The target is a PfpI family intracellular protease from Pseudomonadota, possibly a single domain of it: MQAFDRAGKPIAAVCHGPQLLAAAGVLKGRTCSAYPACAPEVRLSGGHYADIGIDQAHVDGNLVTAPAWPAHPQWLAKFAEVLQQQ

The starting design is a 92-residue minibinder: GNVSKEVIEVLRELAKELEKIPDSEQHEIIKKYLLKMLKDGRVIVYEDSPSLIVFNDDDFLLIIAEGPPSYISRFLIRLEDGEIIIEILSDQ

The predicted pose of the binder on its target:
């Protein structure tokens, strides 16, 4: 069994990816984007849903999220910036 | 952070590459770039219910899921004493 420690490490999630983070309780007190239909799940998990353009990404410290495939360029560029500054 | 300059530059190149690529082609391009840059790392790709999860347990976590994950139970993601734990139970 492999255990992964993600405390403090950079995380990028796009589209339905934030749904996995919500289920794990990772989003408590955090602001993030996700596929729009996932907004209730983000909120129920204790997160704040960032209502941004479908081609935009949101940065919350070491967490970079985006709603859908049109945002892949900005999402990856912002994630690269977060990684460089860590 | 322990992420190399090369990884960061690959992500930036990938970001530019995807600007004009239609949705149906992006999954394979992303996978190709990530596998290239993770020479000693681990990339875990699940293509059930068009989900792609990319994983490097030393440096960062990157998650792409293109639809509701059908098999959330195959990923045990939990918060334990202030630490994020991610386990992949059935695919080694």
């Amino acid at each position: 069994m492999q255990a992964f420690d993600r405390a403090g490490k950079p995380i990028a999630a796009v589209c339905h990816g934030p749904q996995l983070l919500a289920a794990a309780g990772v989003l408590k007190g955090r602001t993030c984007s996700a596929y729009p239909a996932c907004a209730p799940e983000v909120r129920l998990s204790g997160g704040h849903y960032a209502d941004i353009g479908i081609d935009q990404a949101h940065v919350d410290g070491n967490l970079v999220t985006a709603p859908a495939w049109p945002a892949h360029p900005q999402w990856l560029a912002k994630f690269a910036e977060v990684l460089q500054q860590q | 952070g322990n992420v190399s300059k090369e990884v960061i530059e690959v992500l930036r190149e990938l970001a530019k590459e995807l600007e004009k690529i239609p949705d149906s082609e992006q999954h394979e391009i992303i996978k190709k770039y990530l596998l290239k840059m993770l020479k000693d790392g681990r990339v875990i790709v699940y293509e059930d219910s068009p989900s792609l999860i990319v994983f490097n347990d030393d440096d960062f976590l990157l998650i792409i899921a293109e639809g509701p994950p059908s098999y959330i139970s195959r990923f045990l993601i939990r918060l334990e004493d202030g630490e994020i734990i991610i386990e992949i139970l059935s695919d080694q």

The site includes a target strand, Ile11 to Val14, and helical stretches around Leu20 and from Trp69 to Gln84. The binder's third strand pairs with the target strand, while its first two helices lie against the stretch beginning at Trp69.

All structures and outcomes here come from computation, not from measurement. Each variant mutates the running best, which is at first the starting binder.

Is mutating alanine 15 to arginine and arginine 42 to lysine likely to make the binder stickier toward the target?

Prediction: No, likely far less sticky. In the binder's first helix, Ala15 nestles against target Pro73, Leu76 and Ala77, and arginine loses Leu76. Loop position 42 gives up only a faint touch on target Phe4. Crowding at 15 is the likelier cause, though neither mutation is tested alone.

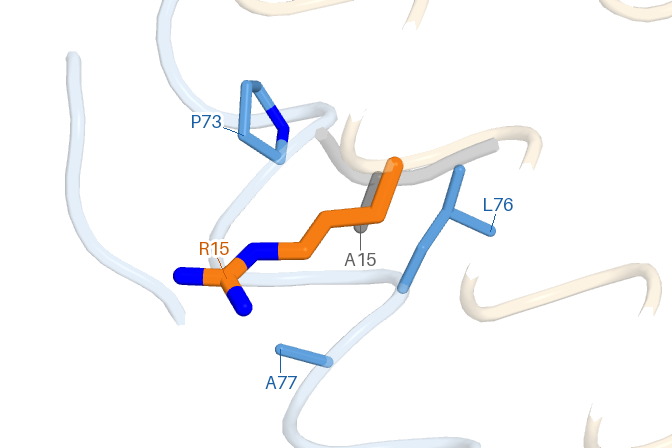
Alanine 15 to arginine, with the old side chain gray, the new one orange, and target Pro73, Leu76 and Ala77 blue. These views use one predicted model apiece and draw its polar contacts as dashes; some don't hold up in repeat predictions, and the text doesn't count them.

Does binding get worse or better with the leucine 18 to phenylalanine variant?

Prediction: Worse, most likely. Leu18, in the binder's first helix, rests on target His72. Phenylalanine also reaches target Pro73 and Leu76, but the rigid ring may be too bulky for this space.

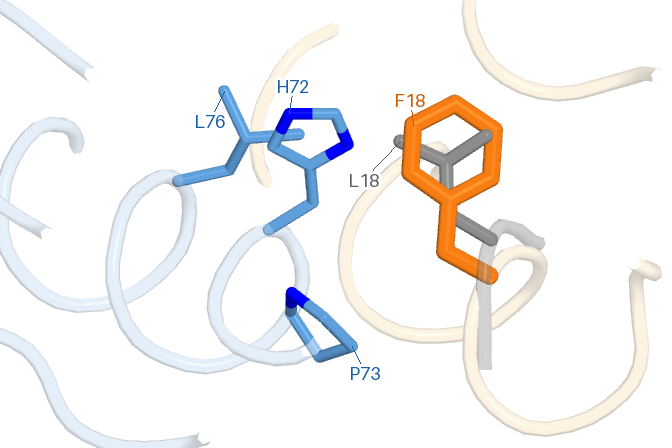
Leucine 18 to phenylalanine, beside target His72, Pro73 and Leu76.

Does the isoleucine 86 to aspartate variant bind more tightly than the running best?

Prediction: No, binding is essentially unchanged. This fifth-strand position has no lasting target contact with either side chain, which may be why a charge is tolerated.

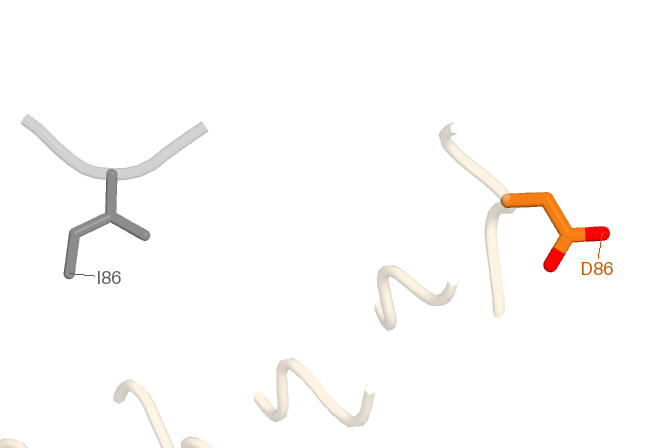
Isoleucine 86 to aspartate, with the old binder overlaid on the new pose and no target residue near enough to draw.

True or false: mutating leucine 62 to isoleucine would boost the binder's affinity.

Prediction: True, affinity is expected to rise, and this variant becomes the running best. On the binder's third strand, Leu62 touches target Ala12, Trp75 and Phe79. Isoleucine keeps the aromatic partners and lets go of Ala12, while binder Asn56 gains a hydrogen bond to target Lys9. Isoleucine branches near the backbone and favors strands, so it may steady the pairing.

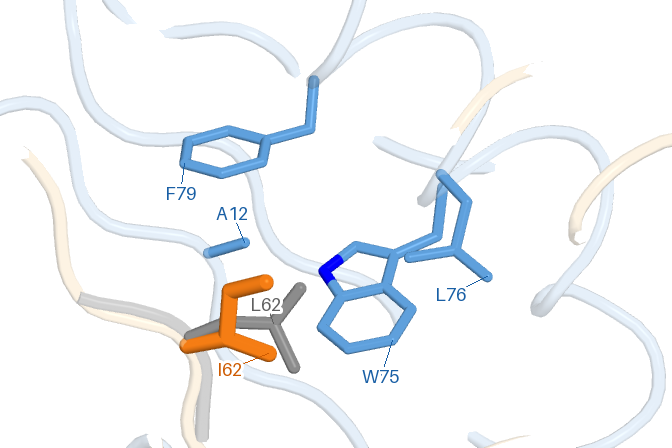
Leucine 62 to isoleucine, among target Ala12, Trp75, Leu76 and Phe79.

Can you tell me whether mutating arginine 12 to glutamine improves or worsens binding?

Prediction: Neither; it looks neutral. This first-helix position still leans on target Ala80 but loses its hydrogen bond to target Gln84, suggesting that the bond adds little.

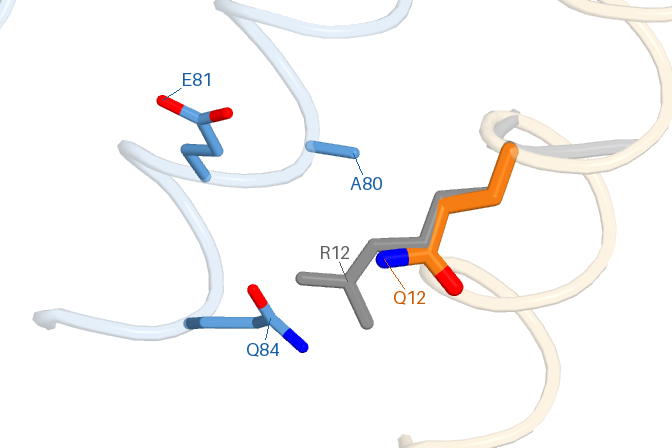
Arginine 12 to glutamine, near target Ala80, Glu81 and Gln84.

Would mutating valine 3 to phenylalanine and isoleucine 63 to lysine hurt the binder's grip?

Prediction: Yes, modelled binding weakens greatly. Binder Lys63 keeps the third strand's backbone hydrogen bonds to target Ala12 and Val14 but loses isoleucine's contact with target Leu21. Binder Phe3, in a loop, adds target Pro10 and Gln86 to its contact with Leu83. Burying a charge in a greasy patch is a plausible cost, but the mutations' effects cannot be separated.

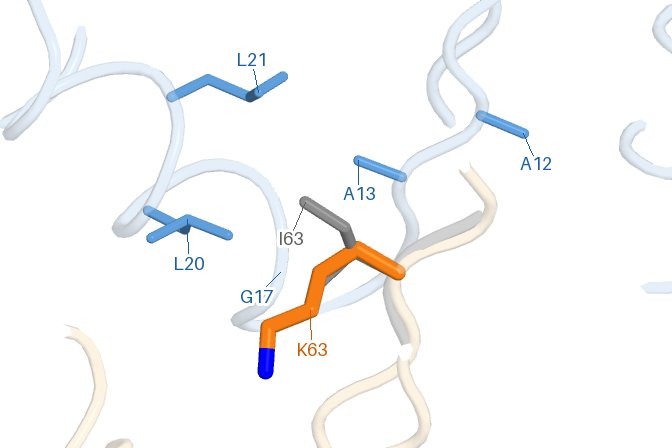
Isoleucine 63 to lysine, with target Ala12, Ala13, Gly17, Leu20 and Leu21.

Is mutating alanine 15 to leucine and glutamate 83 to aspartate likely to make the binder stickier?

Prediction: No, likely much less sticky. Binder Leu15 still meets target Pro73, Leu76 and Ala77, but its helix neighbors Leu11, Arg12 and Glu19 lose their packing against the target. Binder position 83, on the fifth strand, only grazes target Lys9 either way. The larger residue at 15 may prop the helix away, though again it is not changed alone.

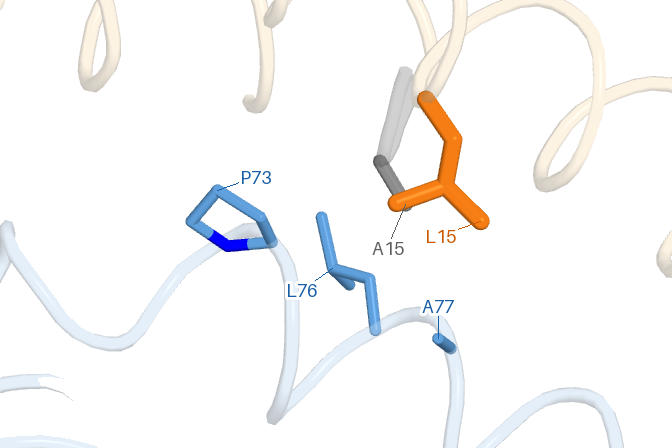
Alanine 15 to leucine, facing target Pro73, Leu76 and Ala77.

Does binding get worse or better with the aspartate 23 to glutamine variant?

Prediction: Most likely neither. From the binder's second helix, both side chains touch target Trp69 and hydrogen-bond to it, so the negative charge seems dispensable.

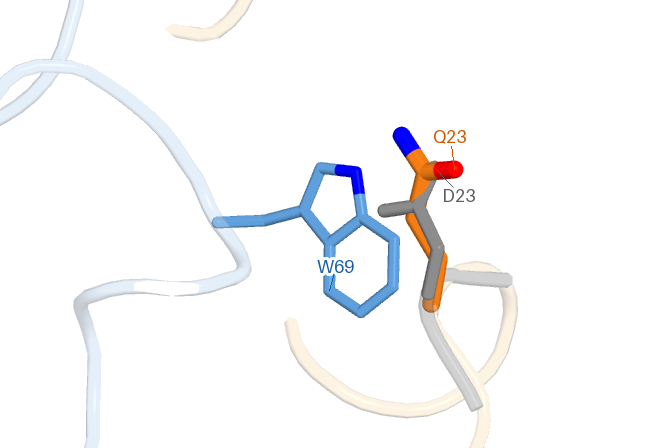
Aspartate 23 to glutamine, next to target Trp69.

Does the isoleucine 30 to methionine variant hold the target more tightly than the running best?

Prediction: No, computed binding is about the same. Either hydrophobic side chain reaches target His72 from the second helix, and methionine appears to be an adequate stand-in.

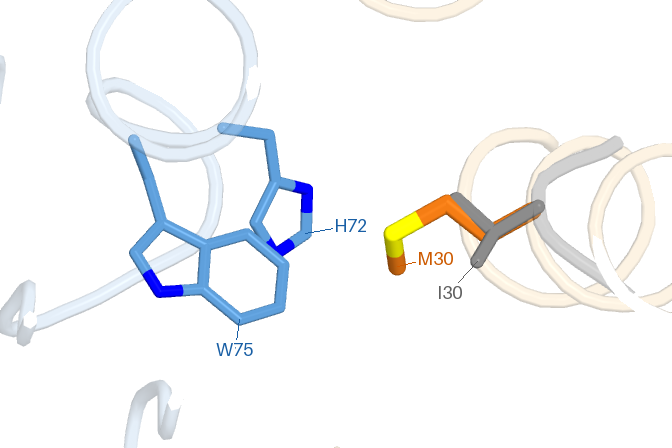
Isoleucine 30 to methionine, with target His72 and Trp75.

True or false: mutating aspartate 23 to arginine and proline 69 to arginine would boost affinity.

Prediction: True, predicted affinity goes up, and both mutations join the running best. Binder Arg23 lies against target Trp69 without aspartate's hydrogen bond. In a binder loop, Pro69 brushes target His16 and Gln19, whereas Arg69 finds no stable partner. Arginine's positive charge may suit the tryptophan ring, but neither mutation can be credited alone.

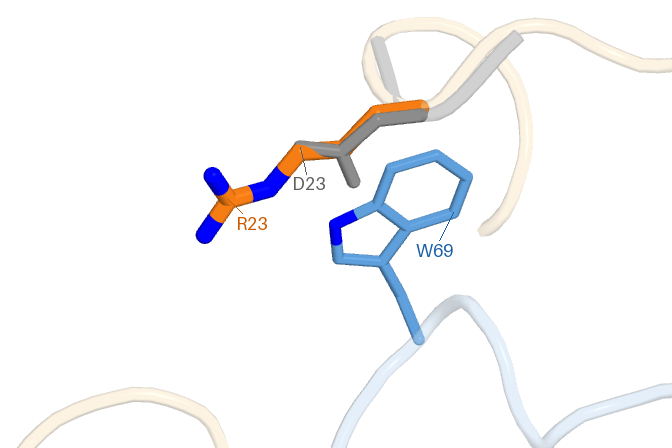
Aspartate 23 to arginine, next to target Trp69.

Can you tell me whether mutating phenylalanine 60 to isoleucine improves or worsens binding?

Prediction: It is expected to worsen it. Phe60, on the binder's third strand, spans target Pro10, Phe79 and Leu83. Isoleucine misses Leu83, probably for lack of reach. Gains elsewhere, including a salt bridge from binder Arg69 to target Glu41, do not compensate.

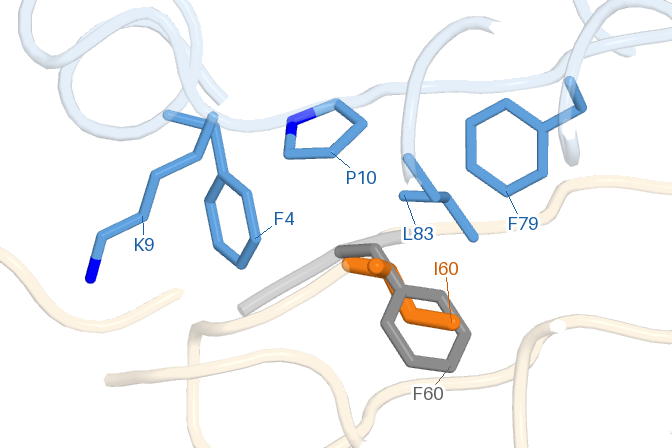
Phenylalanine 60 to isoleucine, with target Pro10, Phe79 and Leu83.

Would the aspartate 59 to tyrosine variant hurt the binder's grip?

Prediction: Yes, it would likely weaken binding. This loop position only skims target Lys9 and Pro10, and tyrosine adds a glancing touch on Phe4. The cost may be indirect: binder Asn56 loses its hydrogen bond to target Lys9, and binder Ile84 leaves target Val26.

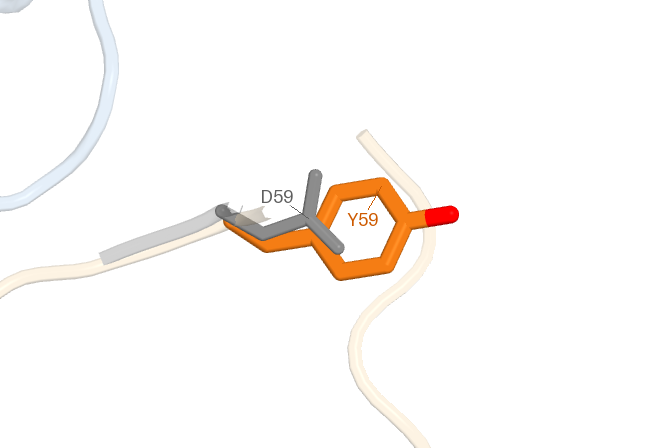
Aspartate 59 to tyrosine, with no target residue near enough to draw.

Is mutating leucine 18 to glutamate likely to make the binder stickier?

Prediction: No, likely less sticky. Glutamate stays on target His72, adds a hydrogen bond to it and reaches target Leu76. However, binder Gln26 loses its own hydrogen bond to that histidine, and binder Ile30 loses its packing there. The new bond seems to displace a better arrangement.

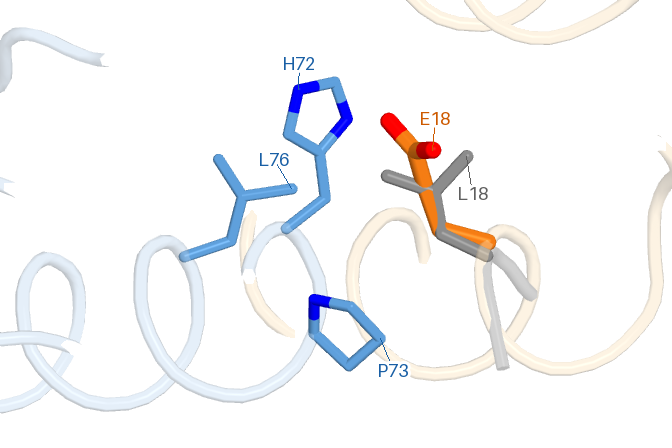
Leucine 18 to glutamate, beside target His72, Pro73 and Leu76.

Does binding get worse or better with the leucine 18 to tryptophan variant?

Prediction: Far worse, most likely. Tryptophan hydrogen-bonds to target His72 and spreads onto Pro73 and Leu76. Binder Gln26 and Ile30 again lose their hold on the histidine, and binder Leu14 parts from target Leu76. Taken with phenylalanine and glutamate, this suggests a space suited to a medium-sized nonpolar residue.

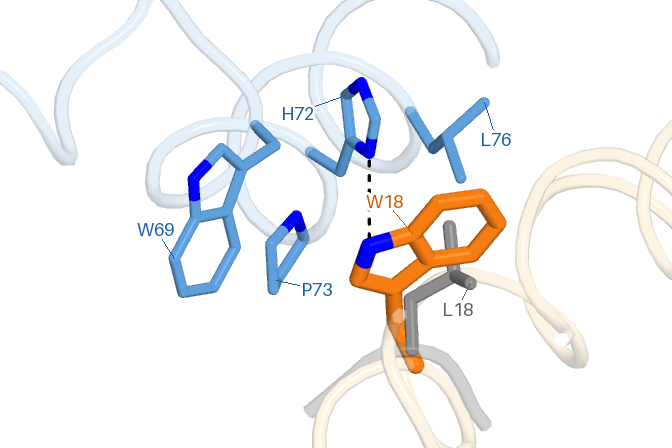
Leucine 18 to tryptophan, with target Trp69, His72, Pro73 and Leu76.

Does the variant with isoleucine 8 to valine and leucine 18 to phenylalanine bind more tightly than the running best?

Prediction: No; computed binding is much weaker. Val8, in the binder's first helix, retains target Leu83 and Gln84. Binder Phe18 again extends to target Pro73 and Leu76, while binder Ile30 slips off target His72. Phenylalanine alone is unfavorable in the starting design, so it probably contributes, but valine's share is unknown.

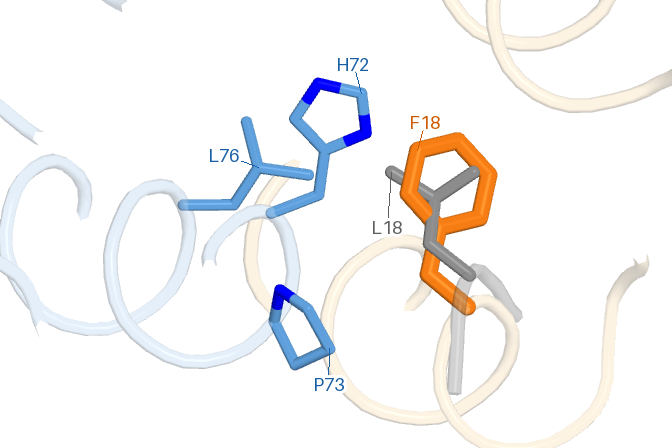
Leucine 18 to phenylalanine, facing target His72, Pro73 and Leu76.

True or false: mutating isoleucine 62 to tyrosine would boost affinity.

Prediction: False; modelled affinity falls sharply. Tyrosine keeps target Trp75 and Phe79 and adds Ala12 and Leu76. Its large ring and polar hydroxyl probably fit poorly in a hydrophobic space that accepts leucine and prefers isoleucine.

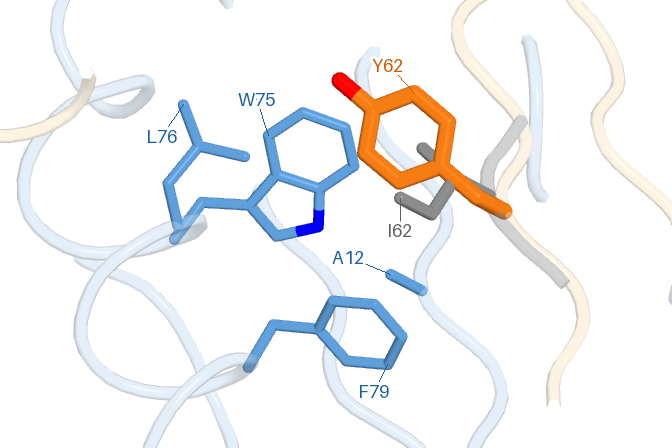
Isoleucine 62 to tyrosine, among target Ala12, Trp75, Leu76 and Phe79.

Can you tell me whether mutating isoleucine 72 to valine and leucine 79 to lysine improves or worsens binding?

Prediction: Neither; it looks neutral. Binder loop position 72 goes from no regular contact to a light touch on target Leu20. On the binder's fourth strand, position 79 loses its backbone hydrogen bond to target Ala24 and merely brushes Ala3 and Ala24. Both positions appear peripheral.

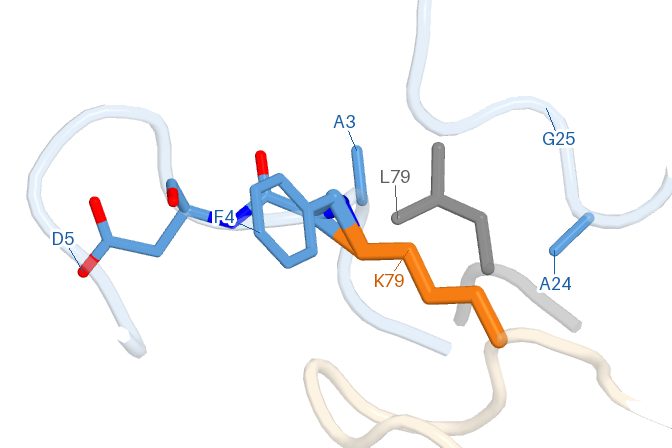
Leucine 79 to lysine, near target Ala3, Phe4, Asp5, Ala24 and Gly25.

Would the phenylalanine 60 to valine variant hurt the binder's grip?

Prediction: Yes, binding is expected to weaken. Valine retains target Phe79 but loses Pro10 and Leu83, and binder Asn56 and Asp57 lose their hydrogen bonds to target Lys9. Like isoleucine, it seems too short to span this patch.

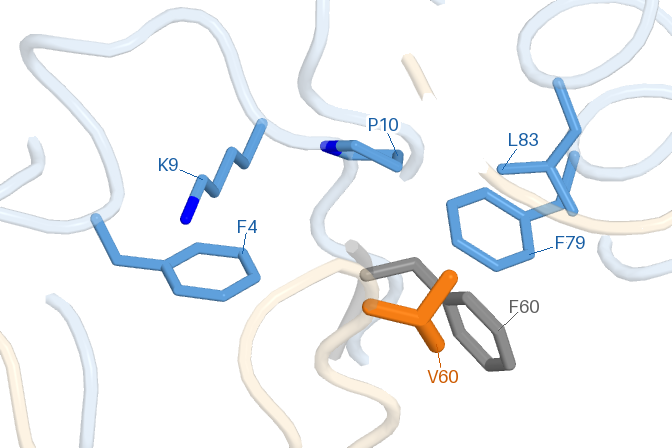
Phenylalanine 60 to valine, with target Lys9, Pro10, Phe79 and Leu83.

The best design overall carries leucine 62 to isoleucine, aspartate 23 to arginine and proline 69 to arginine. It is predicted to bind better than the start, and its interface is modelled with confidence.

Its sequence is: GNVSKEVIEVLRELAKELEKIPRSEQHEIIKKYLLKMLKDGRVIVYEDSPSLIVFNDDDFLIIIAEGPRSYISRFLIRLEDGEIIIEILSDQ

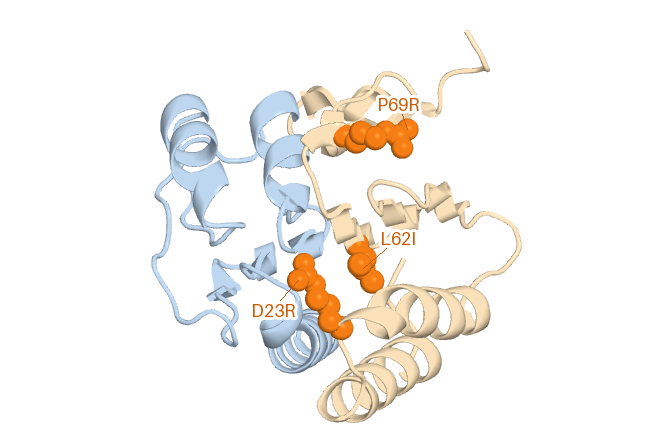
The final complex, with the target pale blue, the binder pale orange, and side chains that differ from the start as orange spheres.

What does this target want from a binder?

The predictions favor a hydrophobic strand, binder positions 60 to 65, paired backbone to backbone with the target. Position 60 does best with phenylalanine's reach across target Pro10, Phe79 and Leu83. Position 62 prefers isoleucine against target Trp75 and Phe79, and position 63 is probably best kept nonpolar beside target Leu21.

On the binder's helices, they favor leucine at 18, sharing target His72 with binder Gln26 and with isoleucine or methionine at 30. Small alanine at 15 and arginine at 23, facing target Trp69, also look favorable, though the evidence for both comes from paired mutations. Binder positions 12, 72, 79 and 86 tolerate the substitutions tried.

The predictions argue against aromatic rings at binder positions 18 and 62, glutamate at 18, tyrosine at 59 and shorter side chains at 60, and probably against bulk at 15 or charge at 63. A side chain that touches more of this target can still lower predicted affinity, often while disturbing its neighbors' contacts.